Side-chain replacements in a minibinder against a cold-shock protein

The target is a cold-shock protein from Bacteroidota, possibly one domain of the full protein: MSPENIPLGIPKLENLPVDPIRSGTVTFFNESKGYGFIRDAQTQESLFVHVNGIAEQIKEGNTVTFQVEKGAKGLNAVKVKRLAK

The starting minibinder has this sequence: SNNNKAKNAAGSEEEARFILLDAMQKLYDRIEKLLEAEDIDMKKIKYYLSTMRAIMRFYEKRGVLSEEAINLFREILKKVKAKQ

Backbone model:
Amino acid sequence: MSPENIPLGIPKLENLPVDPIRSGTVTFFNESKGYGFIRDAQTQESLFVHVNGIAEQIKEGNTVTFQVEKGAKGLNAVKVKRLAK
Amino acid sequence: SNNNKAKNAAGSEEEARFILLDAMQKLYDRIEKLLEAEDIDMKKIKYYLSTMRAIMRFYEKRGVLSEEAINLFREILKKVKAKQ
């Protein structure tokens, strides 16, 4: 997302205290290929998650906690755990 | 350690392209099915559209967004507008 003249009210990480443990909602999950996307509750941005980064079985609609891993190519969700039991 | 080909949770660029198109196609198909329903659930359709857009933005930041993925989004938007 460009930070210039397209402010849509979505919070950004740059100007807010960042909790190392994040929460969000699984917005897409492909069980057969083992990946999904999580919408971060604070930033409203989507983050990729591979099944290897998930501690528990998840599905679309689940509320999860996760951590953000910074890599050379961007941010991914890791250590994903289902919040609701 | 630098130089190591440590597995990155993000995967390779080729894998990222596959994942992008796979997710976009599956969301496309879900929206198409919803558009065929007797009572069209526009709230769920808008949620899937928002998801498609957010996925494209994630891959845009990684330099992997393809014209094919954008065209899938454009096409399903056109179908949604045609129903409403």

All structures and outcomes described here are model predictions, and none comes from an experiment.

Trial 1. With the starting design as the reference, the replacement Tyr59→Ser in the binder's second helix is expected to reduce affinity. Tyr59 rests against Phe37, on a strand of the target, whereas the serine variant cannot be docked with confidence. Serine is small and polar, so the likely cost is the loss of a broad ring that covers the target's phenylalanine. The reference stays as it is.

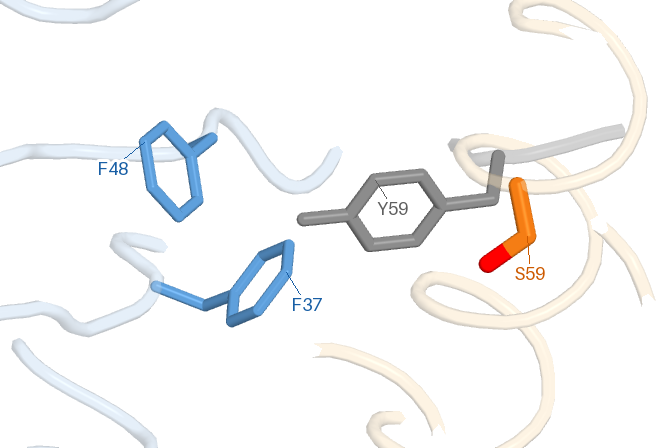
Tyr59→Ser near target Phe37 and Phe48, with the old side chain in gray, the new one in orange and the target's residues in blue. These views use one predicted model apiece and draw its polar contacts as dashes; only those that persist from model to model count as bonds in the text.

Trial 2. Predicted affinity is lower with Tyr59→Ile at the same binder position. Again no reliable bound arrangement emerges. Isoleucine is hydrophobic, but it is shorter than tyrosine and branches near the backbone, which suggests that nonpolar character alone cannot stand in for a flat ring against target Phe37. Tyr59 is retained.

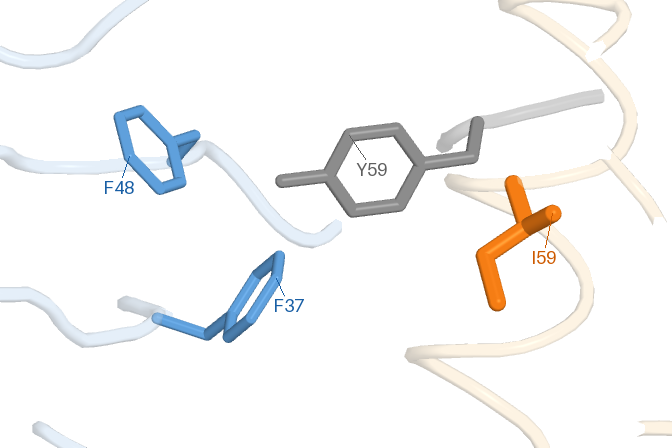
Tyr59→Ile, shown with target Phe37 and Phe48.

Trial 3. Asp22→Leu, in the binder's first helix, is strongly disfavored by the calculation. Asp22 hydrogen-bonds to target Asn30 and Tyr35 and lies against Lys33 in a target loop. With leucine, the model is unsure where the binder sits. Leucine has a similar branched outline but cannot accept hydrogen bonds, so this polar patch probably needs the carboxylate. The replacement is dropped.

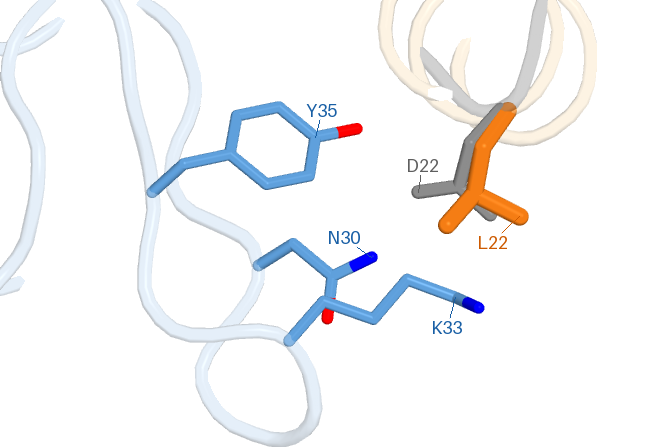
Asp22→Leu beside target Asn30, Lys33 and Tyr35, with the variant superimposed on the earlier design's pose.

Trial 4. The binder carrying Ile19→Ala is predicted to bind much worse. Ile19 extends from the first helix onto the rings of target Tyr35 and Phe48, and the alanine variant has no well-defined placement. A methyl group presumably falls short of these rings and leaves nonpolar surface uncovered. Isoleucine stays.

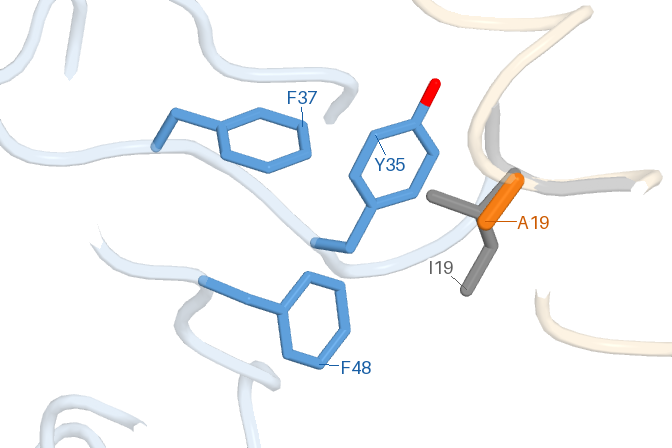
Ile19→Ala with target Tyr35, Phe37 and Phe48, the variant overlaid on the earlier design's pose.

Trial 5. Leu27→Phe in the first helix gives what is expected to be a weaker binder. Leu27 touches target Phe28, and after the replacement the complex becomes uncertain. Pairing one aromatic ring with another can be favorable, but it takes room and a suitable angle. Leucine's size and shape seem to fit this spot more closely, and it is kept.

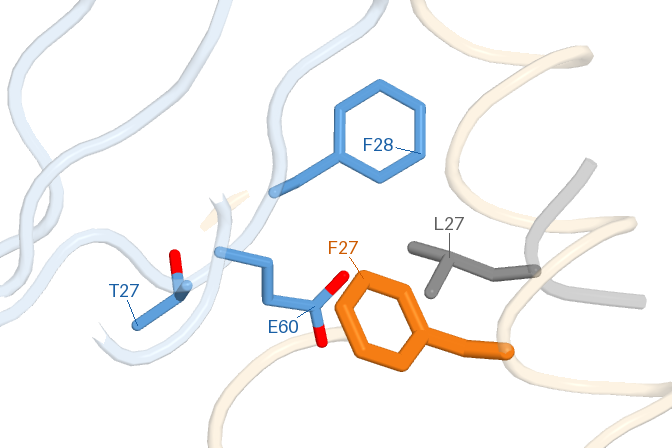
Leu27→Phe, drawn with target Thr27, Phe28 and Glu60.

Trial 6. With Ile55→Tyr in the binder's second helix, predicted affinity is far lower. Ile55 sits against target Phe37, while the tyrosine variant yields no dependable docking. The longer side chain and its hydroxyl may be hard to accommodate where a compact hydrocarbon meets the target's sheet. The starting design is still the reference.

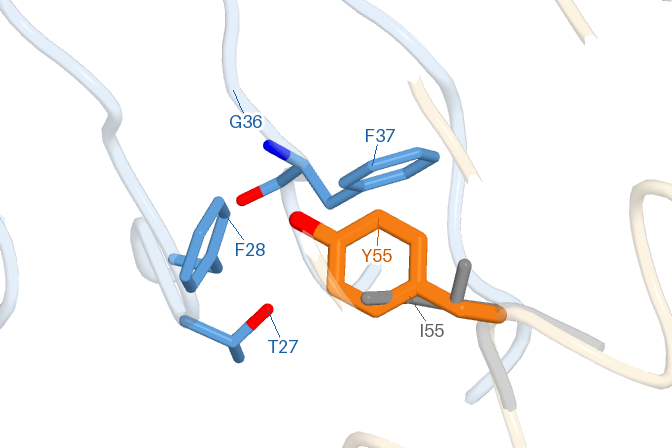
Ile55→Tyr near target Thr27, Phe28, Gly36 and Phe37, with the variant placed on the earlier design's pose.

Trial 7. Lys26→Met, in the first helix, is expected to enhance affinity. Both side chains lie against target Phe28 and Asn30, so the partners are unchanged. Lysine offers a hydrocarbon stem ending in a charge that has no salt bridge to the target here. Methionine is similarly long and flexible but neutral, and plausibly covers Phe28 without the cost of drawing a charged group away from water. This variant becomes the reference.

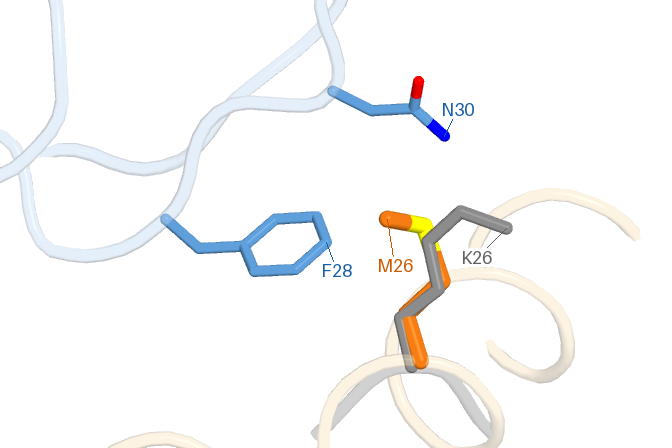
Lys26→Met alongside target Phe28 and Asn30.

Trial 8. Phe18→Leu in the binder's first helix leaves predicted affinity about the same. The ring of Phe18 leans on target Lys33, whereas leucine makes no lasting contact with the target. That this goes almost unnoticed suggests the contact contributes little. With no clear gain, the reference keeps Phe18.

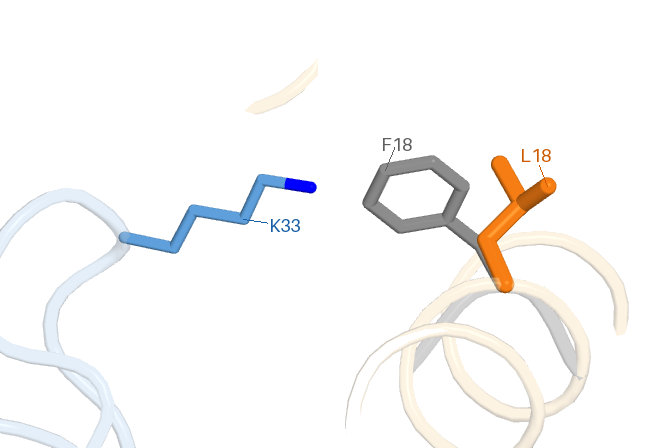
Phe18→Leu next to target Lys33.

Trial 9. Glu60→Arg, in the binder's second helix, is predicted to bind far better. Neither the glutamate nor the arginine is in sustained contact with the target, so direct contacts do not explain the result. Reversing a charge could alter long-range electrostatics or interactions within the binder's own helices, but these are only possibilities. The new reference carries both Met26 and Arg60.

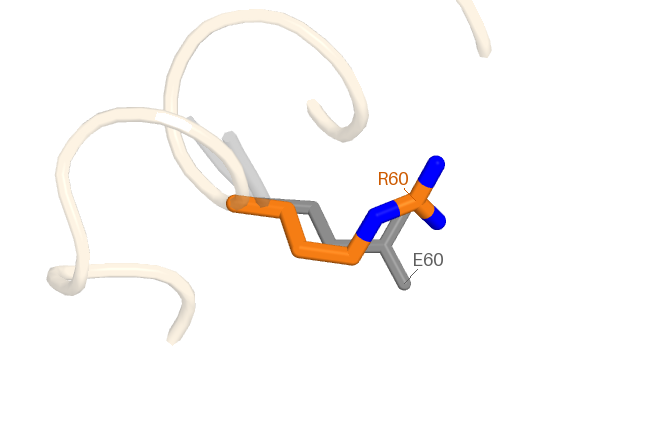
Glu60→Arg on the binder, with no target residue near enough to be drawn.

Trial 10. The calculation is essentially indifferent to Ile70→Val in the binder's third helix. Neither residue engages the target in a consistent way. Valine preserves the branched, nonpolar character of isoleucine with one carbon fewer, a modest change that the binder appears to absorb. The reference is unchanged.

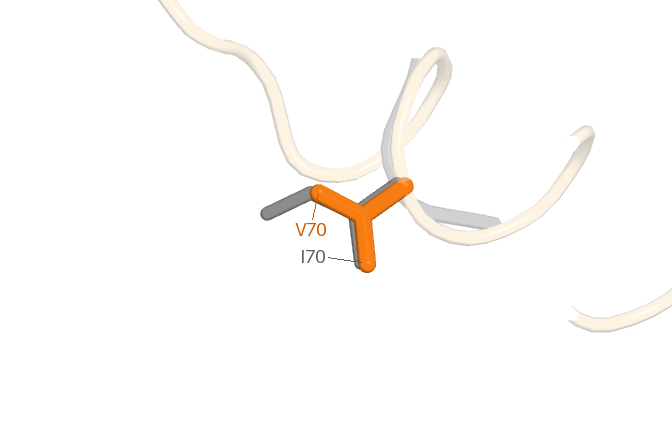
Ile70→Val, with no target residue within drawing range.

Trial 11. Leu27→Ala is expected to reduce affinity sharply. Where the binder's leucine presses against target Phe28, alanine only grazes it. Other contacts shift too: binder Tyr47 settles against target Thr27 and Arg39, and binder Tyr48 hydrogen-bonds to target Glu60, while binder Phe58 leaves target Leu47. The new contacts evidently do not compensate. Taken with trial 5, this points to a medium-sized aliphatic side chain at position 27, and leucine remains.

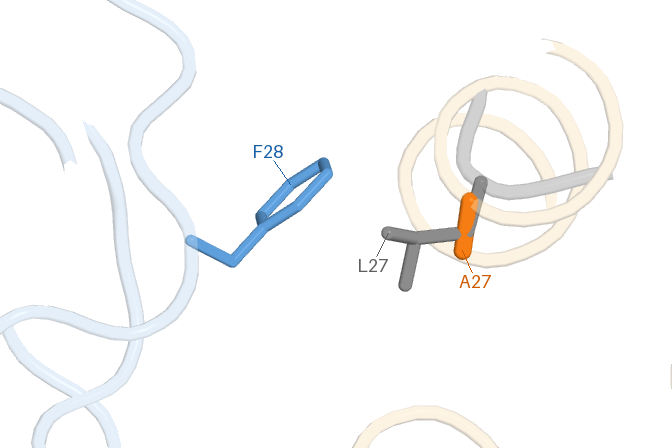
Leu27→Ala facing target Phe28.

Trial 12. The Arg30→Ile variant, altered in the first helix, is expected to be a weaker binder. Arg30 lies against target Phe28 and forms a salt bridge with Glu60 in a target loop, and isoleucine maintains neither interaction. Binder Tyr48 now touches and hydrogen-bonds to that glutamate, and binder Arg62 gains a hydrogen bond to target Asn76. Even so, arginine's combination of reach and positive charge seems more valuable, and it is retained.

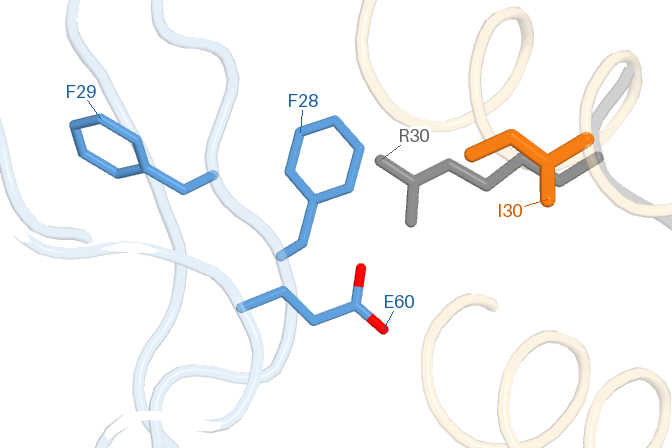
Arg30→Ile with target Phe28, Phe29 and Glu60.

Trial 13. Predicted affinity is much lower for Asp22→Met. In the present reference, the binder's aspartate hydrogen-bonds to target Asn30 and Tyr35, lies against Tyr35 and Lys33, and pairs its charge with that lysine. The methionine variant has no trustworthy bound position. Flexible methionine fares poorly just as branched leucine does, which implicates the missing charge and hydrogen bonds more than shape. Asp22 stays.

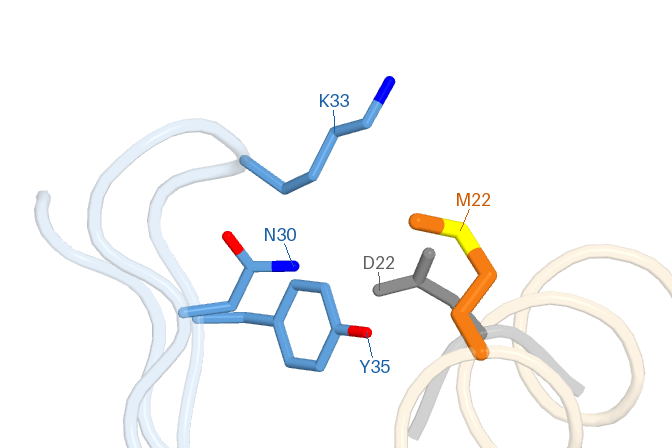
Asp22→Met among target Asn30, Lys33 and Tyr35.

Trial 14. Ala9→Gly, early in the binder's first helix, is predicted to bind about as well as the reference. Position 9 has no regular partner on the target before or after. Glycine generally makes a helix less stable, but any such cost is not apparent this far from the contacts. The replacement is not carried forward.

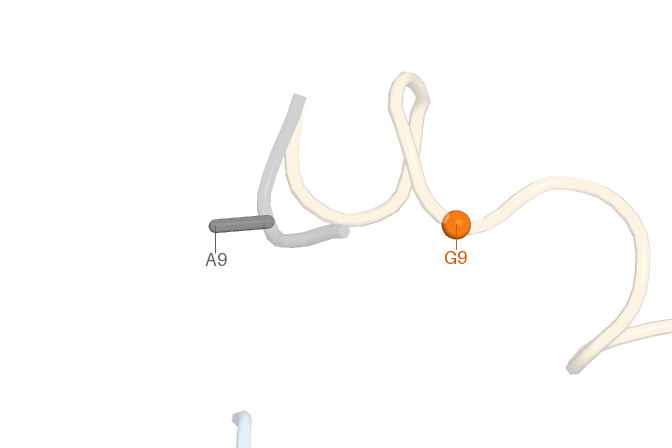
Ala9→Gly, with the old binder superimposed on the new pose and no target residue close enough to be drawn.

Trial 15. The calculation strongly disfavors Tyr59→Met. The binder's tyrosine rests on target Phe37, and with methionine the model cannot settle on a complex. Methionine has more reach than serine or isoleucine, yet all three do worse than tyrosine. The simplest inference is that the ring matters, although these variants do not separate its role from that of the hydroxyl. The reference keeps Tyr59.

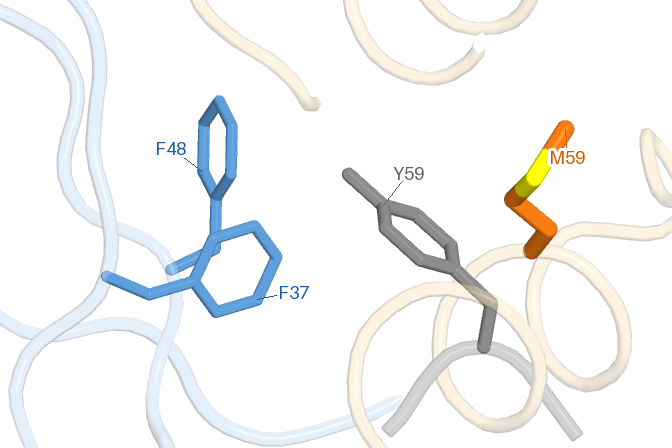
Tyr59→Met beside target Phe37 and Phe48.

Trial 16. Ile55→Glu is predicted to bind worse. The glutamate still touches target Phe37 and adds a hydrogen bond to target Ser46. Around it, binder Ile19 and Ala23 come into contact with Phe37, but binder Phe58 loses both Phe37 and Leu47, and binder Phe18 parts from target Lys33. A charge beside an aromatic patch, together with the disturbed packing of Phe58, probably outweighs the new bond. As in trial 6, compact, nonpolar isoleucine is retained.

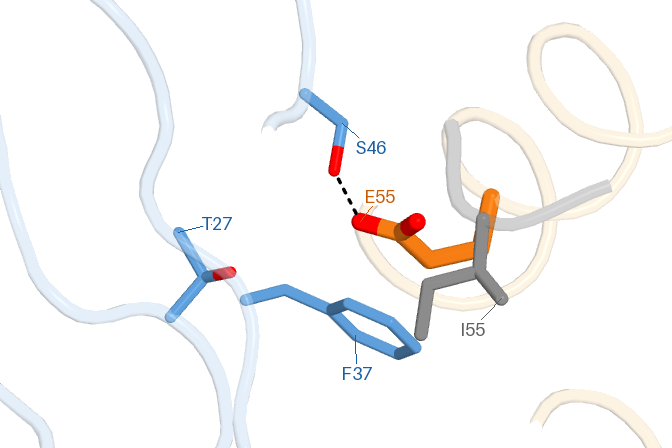
Ile55→Glu, shown with target Thr27, Phe37 and Ser46.

Trial 17. With Glu13→Ser in the binder's first helix, predicted affinity hardly changes. Glu13 only brushes Lys73 in a target loop, and serine has no persistent contact. Opposite charges might look like a useful pair, but such a fleeting encounter appears to add little. The reference stays the same.

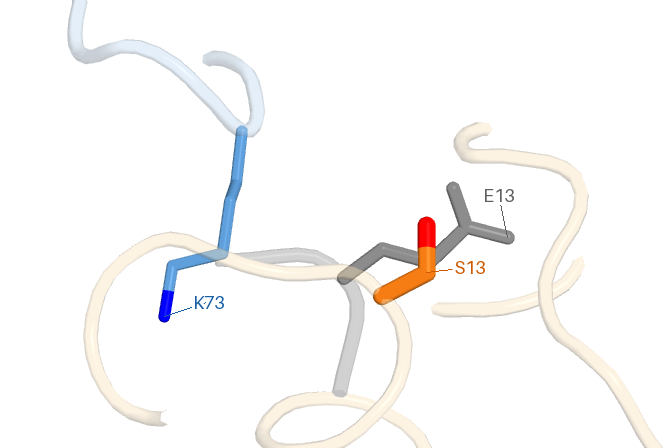
Glu13→Ser near target Lys73.

Trial 18. Ala54→Gly, in the second helix, is favored by the calculation. Both residues make only glancing contact with target Ser46, and elsewhere binder Asp22 stops packing against target Tyr35 while keeping its hydrogen bond. These contacts do not account for the gain. Removing the methyl group might let the helix sit more comfortably on the target, but that is conjecture. Gly54 joins Met26 and Arg60 in the reference.

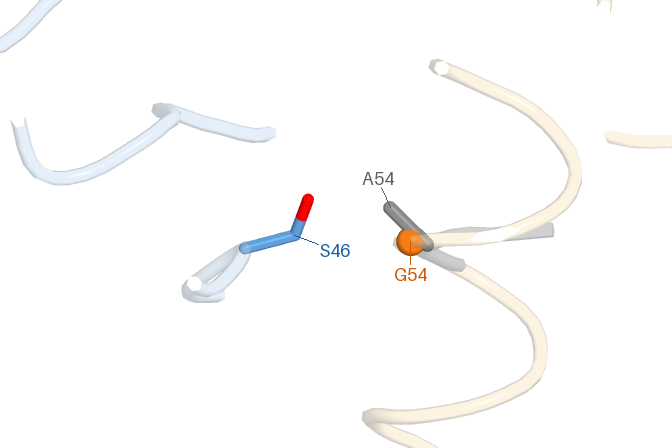
Ala54→Gly next to target Ser46.

Trial 19. Tyr47→Phe in the binder's second helix is expected to leave affinity roughly unchanged. The tyrosine skims target Thr25, Val26, Thr27 and Arg39, whereas phenylalanine makes firmer contact with Thr27. Binder Tyr48 also gains a hydrogen bond to target Glu60. The hydroxyl seems dispensable, yet the added contacts bring no clear benefit, so Tyr47 is kept.

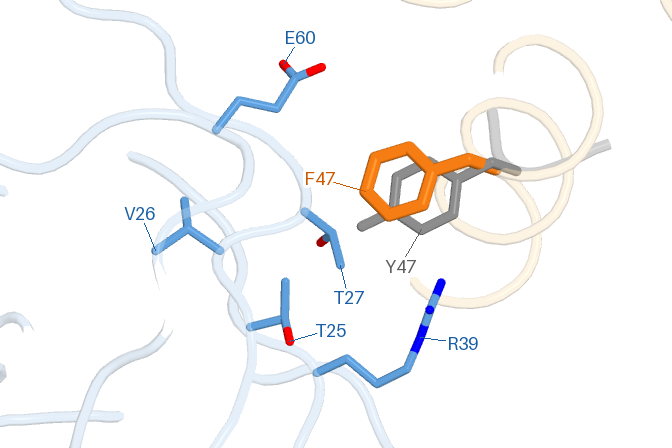
Tyr47→Phe with target Thr25, Val26, Thr27, Arg39 and Glu60.

The best design overall is the reference established in trial 18, which carries Lys26→Met, Glu60→Arg and Ala54→Gly. It is predicted to bind far better than the starting design, and its interface is modelled with confidence.

Its sequence is: SNNNKAKNAAGSEEEARFILLDAMQMLYDRIEKLLEAEDIDMKKIKYYLSTMRGIMRFYRKRGVLSEEAINLFREILKKVKAKQ

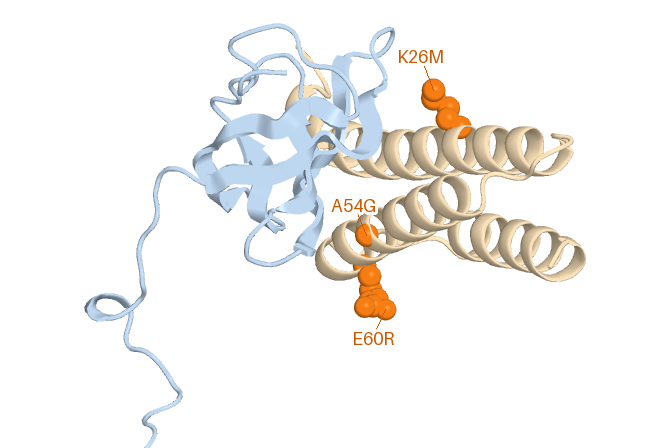
The whole final complex, with the target in pale blue, the binder in pale orange and the side chains that differ from the start as orange spheres.

For this target, the predictions favor a binder that covers the aromatic residues Phe28, Tyr35, Phe37 and Phe48 with closely fitted, largely nonpolar side chains. On the binder's first helix, that means a substantial aliphatic residue such as isoleucine at 19, methionine at 26 and leucine at 27. On the second, it means compact isoleucine at 55 and tyrosine at 59, both against target Phe37. Binder Ala23 and Phe58 also contact this surface, although neither is tested by replacement.

Around that patch, the predictions favor specific polar partners: binder Asp22 for target Asn30, Lys33 and Tyr35, and binder Arg30 for target Phe28 and Glu60. The final model also pairs binder Arg57 and Lys61 with target Glu45, binder Ser50 with target Arg39, and binder Arg62 with target Asn76, all of untested importance. Arginine at binder position 60 and glycine at 54 are favored for reasons the contacts leave open, while the replacements at 9, 13, 18, 47 and 70 make little difference.

The changes the calculation argues against are shrinking binder residues 19 or 27 to alanine, putting an aromatic ring at 27 or 55, placing a negative charge at 55, giving up the ring at 59, and exchanging Asp22 or Arg30 for a hydrophobic residue.